Side-chain variants of a minibinder against FliS

The target was the flagellar export chaperone FliS from the Bacteroidota/Chlorobiota group.

Target sequence: MKNPHLKYQQQTVMNASPMKIVVKLYDLAIQASWREDDKRLREILSTLIKGLNFDYEISGQLFSLYQYCQELSRKGEYQEIRELLEPLRDAWEQAANTHPVAVGQ

Starting binder sequence: PPPGSPEGIRELAESILRMLVEASDVVENSDDEEAVAAARETPRIALESFSLYNADVAFLELGGIDEDDERELREIKRRLEAQ

Here is the predicted structure of the unmutated complex.
């Protein structure tokens, strides 16, 4: 007997802990900023941009933020990148912990 | 301040942060069921603003991920595929 809720599980797989993925990408970007690795930092920010779904207004705002962080990275302004991303990283993590749909669908 | 300026971007980041924190606070602390339901939409919308298909593919192609991080991500994906 196969899993009786395969449809819902497949939908859940496609949404596999997406806040954890986002938080991890933020952690990698912050880590790259400490290493002053401009190329890697900009690649991680591009990954965040590629993950945006522009059907949502917040995605346009995040796009502007991530593009600005890419400009800061090219200028070597890594501390300012951390000041922008670290509070958001914590807020994303908190949202993931308080929103059961993201984890236990 | 102008939207593309450093000040404008800082205000934008603070606005996003406030939105997420306030929604989480309402979800955790309010007994107003309508307010809680509305506040749950904010992190749900933020979650759906990240397309897992696009992010997942781009993340795996990023490279330079150490073995511990790669193992963690593979485990998360494995558990969700089993649900």
């Amino acid at each position: 007997m196969k899993n009786p809720h395969l449809k819902y599980q497949q939908q859940t797989v496609m949404n596999a802990s997406p806040m954890k993925i986002v938080v991890k990408l933020y952690d990698l970007a912050i880590q790259a900023s400490w290493r002053e690795d401009d190329k890697r930092l900009r690649e991680i920010l591009s990954t965040l941009i590629k993950g945006l779904n522009f059907d949502y207004e917040i995605s346009g705002q995040l796009f502007s933020l991530y593009q600005y962080c890419q400009e800061l990275s090219r200028k070597g302004e890594y501390q300012e990148i951390r000041e922008l991303l670290e509070p958001l990283r914590d807020a994303w993590e908190q949202a993931a912990n308080t929103h059961p749909v993201a984890v236990g669908q | 301040p102008p939207p593309g300026s450093p000040e404008g971007i800082r205000e934008l980041a603070e606005s996003i942060l406030r939105m997420l924190v306030e929604a989480s606070d309402v979800v955790e602390n309010s007994d107003d069921e309508e307010a809680v339901a509305a506040a749950r939409e904010t992190p749900r919308i933020a979650l759906e603003s990240f397309s897992l298909y696009n992010a997942d593919v781009a993340f795996l192609e990023l490279g330079g991920i150490d073995e511990d991080d790669e193992r963690e991500l593979r485990e998360i994906k494995r558990r969700l595929e089993a649900q």

All structures and outcomes described here were predicted by computation, and none was measured.

1. Binder mutation E28->L left predicted affinity essentially unchanged, and the starting design remained the current lead. The glutamate in helix 1 had rested against target T98, and leucine reached target Q94 as well. Extra hydrocarbon beside these polar residues apparently offered little.

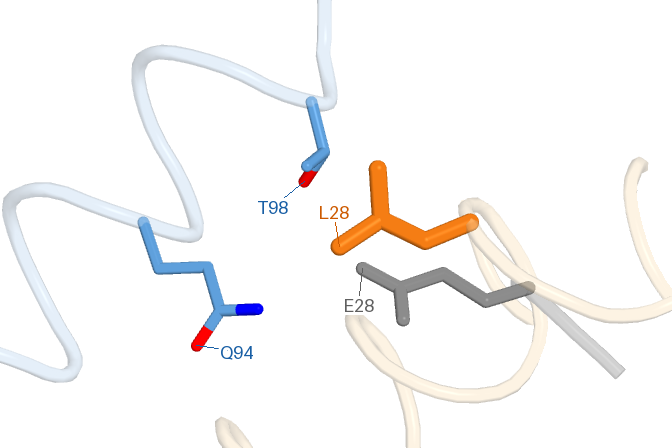
E28->L, with the old side chain in gray, the new one in orange and target Q94 and T98 in blue. Only one of the repeated predictions is pictured each time, with dashes for its possible hydrogen bonds; the text counts only contacts that most of the models share.

2. I65->M scored level with the current lead and was not kept. This loop isoleucine had grazed target R40. The longer methionine also brushed target L28, but both contacts were probably too marginal to matter.

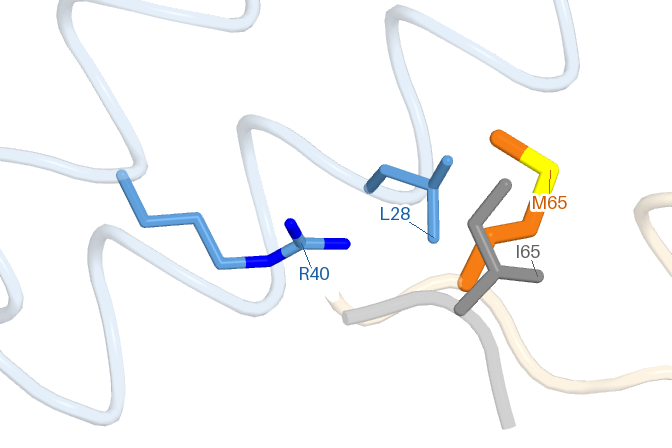
I65->M beside target L28 and R40.

3. With A55->L the modelled interface improved, and the variant became the current lead. Alanine in helix 3 had scarcely reached target G51, whereas leucine settled against both G51 and I21. Glycine leaves room on a helix surface, and the larger nonpolar side chain plausibly filled it.

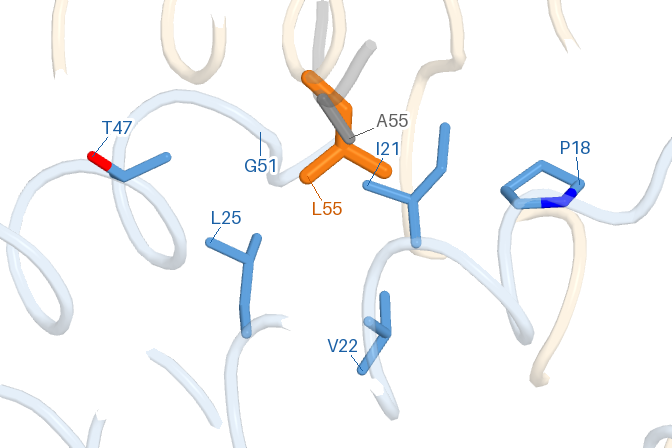
A55->L among target P18, I21, V22, L25, T47 and G51.

4. The predicted effect of I45->V was neutral, so isoleucine stayed. In helix 2 it had lightly touched target Y56 and I58, while valine sat more firmly against Y56 alone. Either branched side chain seemed adequate here.

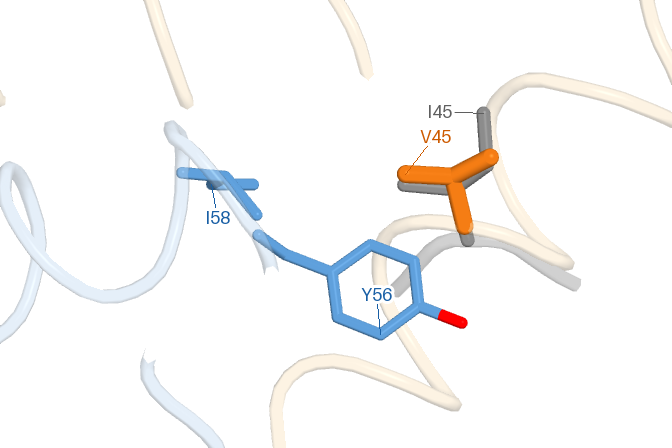
I45->V next to target Y56 and I58.

5. A13->P scored below the current lead and was dropped. Alanine had skimmed target L65, L84 and L88, and proline pressed closer to the last two. Elsewhere in helix 1, contacts were rearranged, and those with target Y68 and P87 disappeared. Proline lacks the amide hydrogen used in helical bonding and may have distorted the helix.

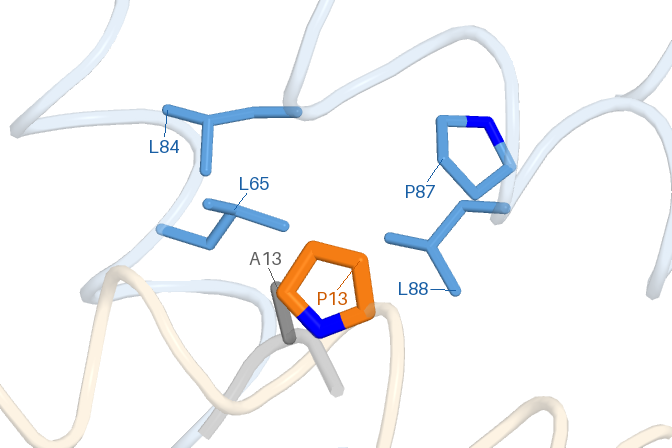
A13->P facing target L65, L84, P87 and L88.

6. Predicted affinity decreased with L55->N, and leucine was retained. Asparagine gave up target I21 and G51 without finding a stable partner, and nearby binder F59 lost target L25 and L28. Together with the alanine comparison, this suggested that position 55 needed nonpolar bulk, for which a polar group of similar size was no substitute.

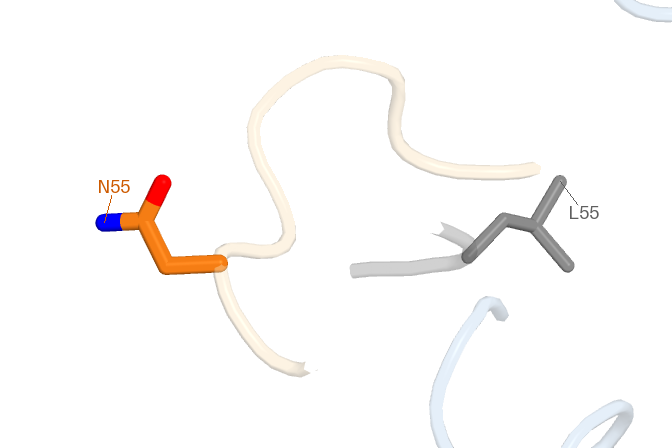
L55->N, with the earlier binder superimposed on the new pose.

7. I9->M made no appreciable difference to the score and was set aside. Both residues lay against target S64, L65 and Y68 from helix 1, so this patch appeared to accept a branched or a flexible hydrophobic group.

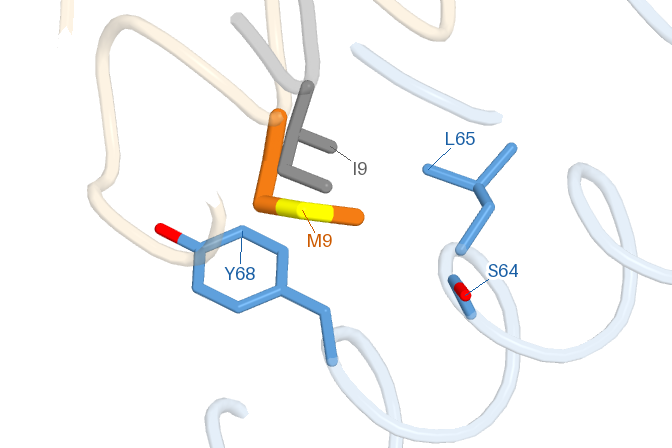
I9->M against target S64, L65 and Y68.

8. L47->N was far superior by the score and became the current lead. Leucine in helix 2 had contacted target S17, P18 and H99; asparagine kept the last two and exchanged S17 for M19. Binder V27 also gained target T98. A compact amide may have suited this partly polar site better, although the packing changes alone did not explain so large an effect.

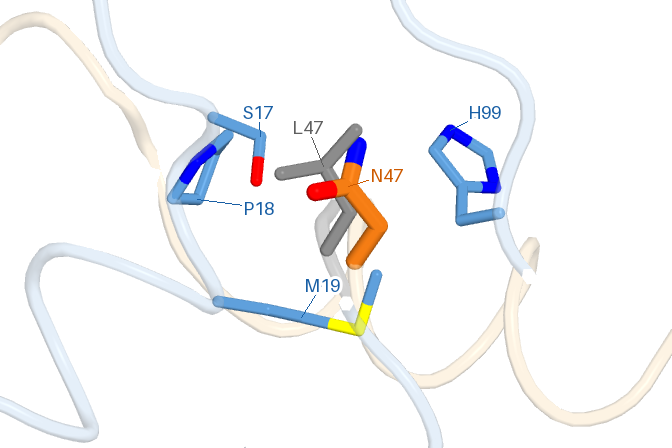
L47->N with target S17, P18, M19 and H99.

9. After L17->A, predicted affinity was about the same, and the current lead stood. Shortening this helix 1 residue preserved its contact with target L88 but removed that with P87. New contacts nearby, including binder V21 with target A91, may have compensated.

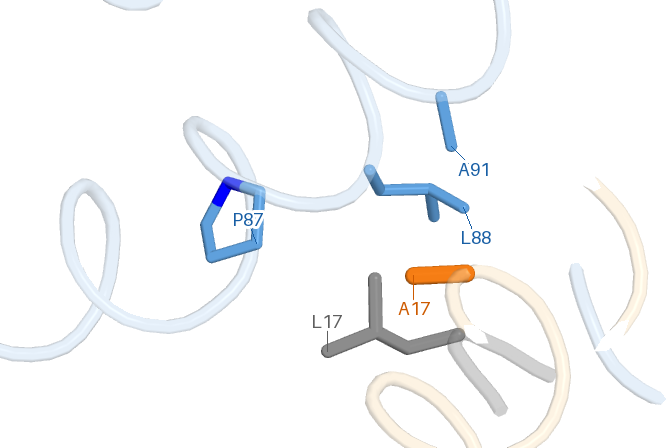
L17->A near target P87, L88 and A91.

10. The charge reversal E72->R had a neutral predicted effect and was not adopted. Glutamate in helix 4 had formed a hydrogen bond with target Q31 and a salt bridge with target R35. Arginine merely skirted target V13, A16 and I21, which implied that the lost polar links had contributed little on balance.

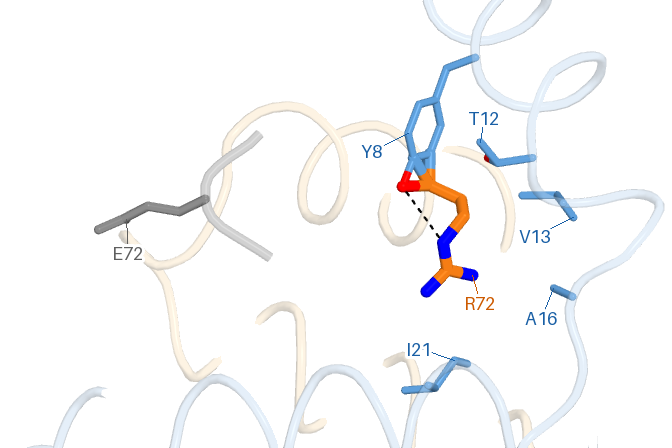
E72->R near target V13, A16 and I21, with the earlier binder overlaid on the new pose.

11. D66->L scored alongside the current lead, which stayed in place. The loop aspartate had no lasting target partner. Leucine leaned against target R40, but binder L62 lost its packing there, so one contact seemingly just replaced another.

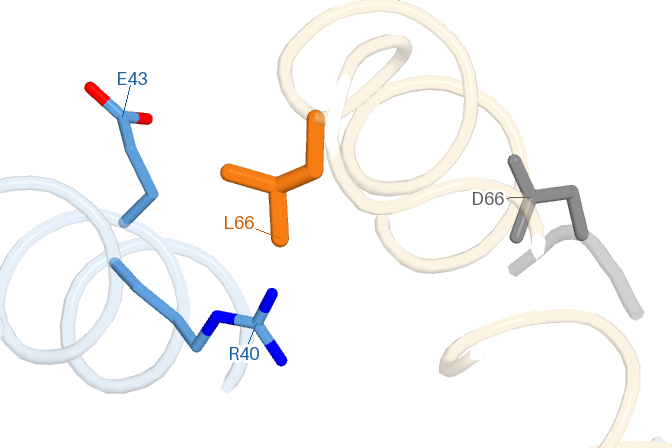
D66->L beside target R40 and E43, with the earlier binder superimposed on the new pose.

12. With L60->N the modelled interface neither improved nor deteriorated, and leucine remained. Neither side chain engaged the target consistently from this helix 3 position, which probably explained why polarity mattered so little.

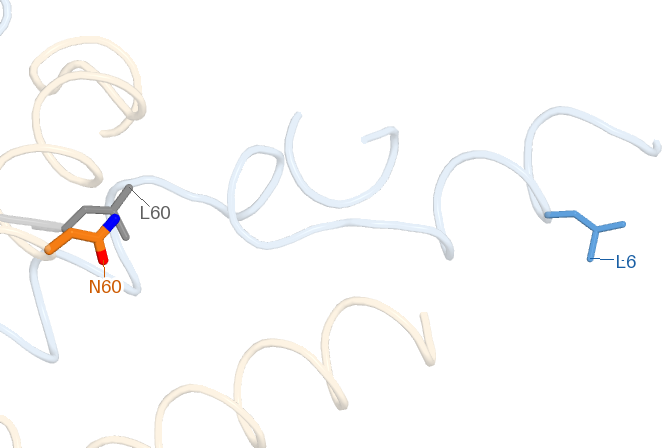
L60->N in the vicinity of target L6.

13. A46->R caused the modelled interface to deteriorate sharply and was rejected. Alanine in helix 2 had fitted against target W92. Arginine additionally reached target M19 and A95, but binder S24 and D25 lost target Q94, and binder V27 lost target T98. A long, charged residue in this largely nonpolar space likely disturbed the seating of neighbouring helix 1.

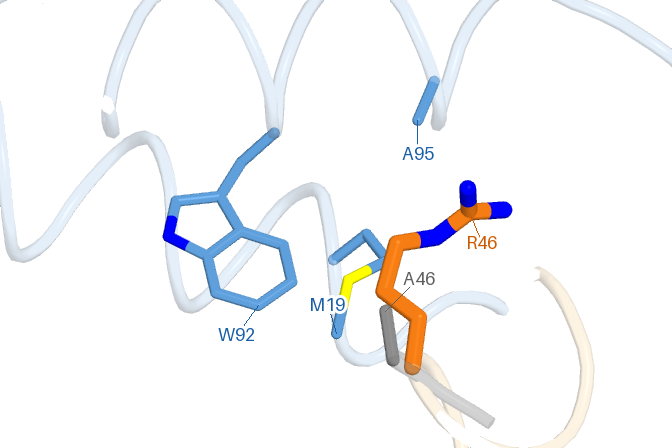
A46->R among target M19, W92 and A95.

14. S24->T was equivalent by the score and was not carried forward. Threonine kept the serine's contact with target Q94 and added T98, while adjacent binder D25 in helix 1 lost its hydrogen bond to target Q94. The gain and loss may have cancelled.

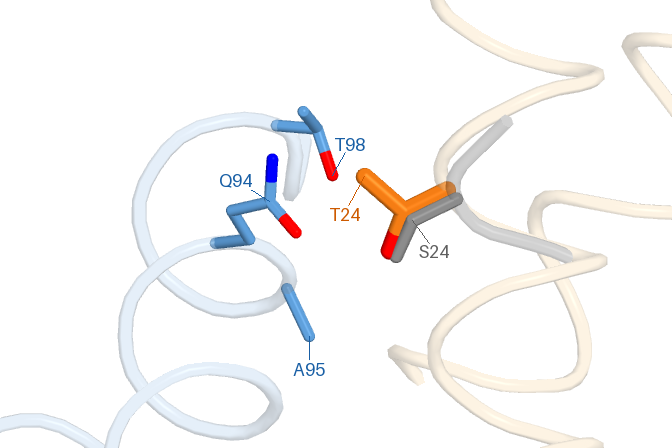
S24->T opposite target Q94, A95 and T98.

15. Predicted affinity increased with P43->L, making this variant the current lead. Proline had made only glancing contacts with target M19, A95, T98 and H99. Leucine nestled against A95 and T98, and binder E28 gained a hydrogen bond to target T98. Closer packing and the removal of a proline from helix 2 could both have contributed.

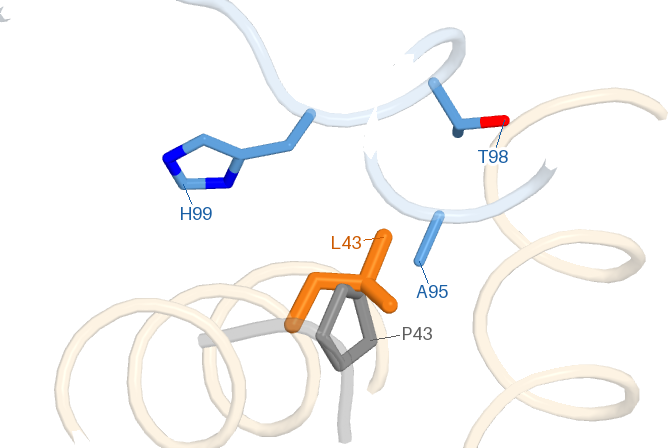
P43->L alongside target A95, T98 and H99.

16. L17->A, repeated on the new current lead, again left the score about level and was not kept. As before, it retained target L88 and lost P87. The binder's placement shifted, and fresh contacts such as binder A13 with target L65 perhaps offset the smaller side chain.

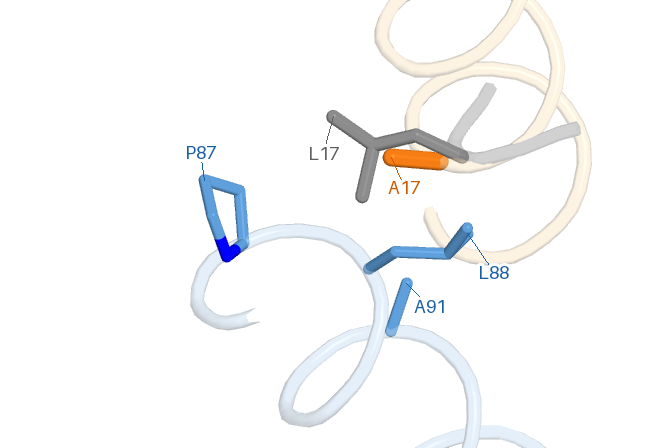
L17->A with target P87, L88 and A91.

17. L12->I brought no clear change in predicted affinity, so leucine stayed. Both isomers met target Q61 from helix 1, suggesting that this contact was indifferent to where the side chain branched.

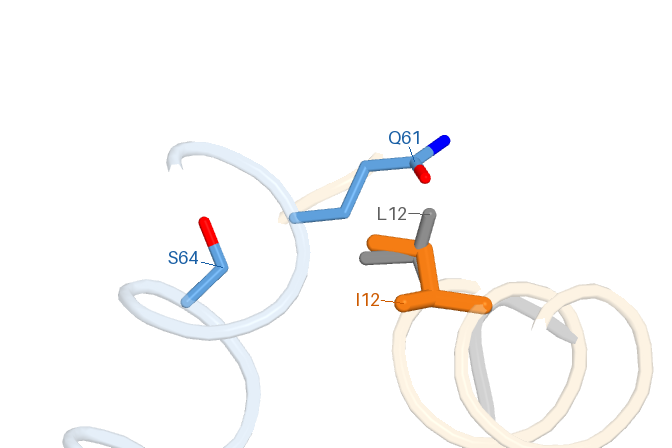
L12->I next to target Q61 and S64.

18. The predicted effect of R40->P in the binder was negative, and the mutation was discarded. Arginine had only brushed target P100, and proline made no persistent contact. So small a loss hardly explained the result; proline may instead have strained helix 2 at this position.

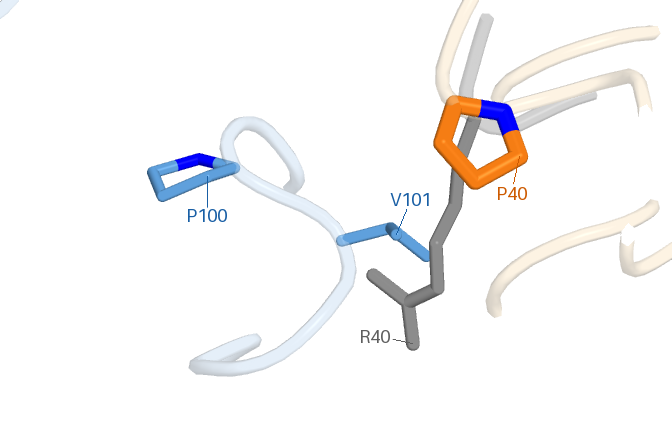
Binder R40->P near target P100 and V101.

19. D56->V scored above the current lead and replaced it. Aspartate in helix 3 had lain against target Y8 and hydrogen-bonded to it, whereas valine just grazed target I21. The benefit was probably indirect, since binder F59 gained target I21 and K24, and the backbone of binder L62 formed a hydrogen bond with target R40.

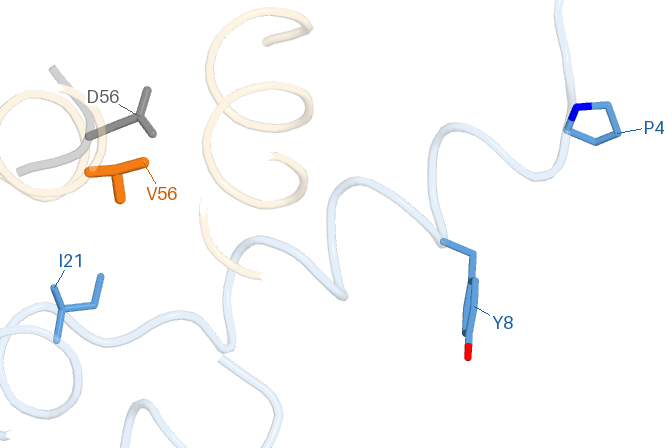
D56->V with target P4, Y8 and I21.

The best design overall carried P43->L + L47->N + A55->L + D56->V. It scored far above the start, and its interface was predicted with confidence.

Final binder sequence: PPPGSPEGIRELAESILRMLVEASDVVENSDDEEAVAAARETLRIANESFSLYNLVVAFLELGGIDEDDERELREIKRRLEAQ

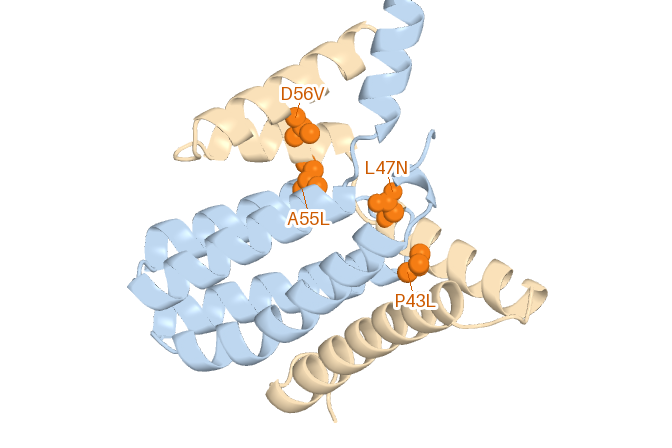
The final complex, with the target in pale blue, the binder in pale orange and side chains that differ from the start as orange spheres.

Against FliS, the predictions favored a broad hydrophobic interface with well-placed polar groups. In the final model, binder I9, I16 and L20 covered a strip that included target L65, Y68, L88 and W92. Binder F50 sat among target V22, L48, L52, L62, Y66 and W92, and binder F59 lay across target I21, K24, L25 and L28. The binder backbone hydrogen-bonded to target R40, G51 and N53, while binder R10 and D69 formed salt bridges with target E83 and K24, respectively. Most of these features were never varied, so their importance was inferred from structure alone.

Among the binder positions tested, the predictions favored leucine at 55 against target I21 and G51, leucine at 43 against target A95 and T98, valine over aspartate at 56, and a small alanine at 46 against target W92. The largest predicted gain came from asparagine at 47, which in the final model hydrogen-bonded to the backbone of target M19, something a leucine side chain could not do. The changes to avoid were a bulky charged residue at binder position 46, a polar one at 55, and proline at helical positions 13 and 40. Conservative swaps at 9, 12, 24 and 45, and added hydrocarbon at 28 and 66, brought no predicted advantage.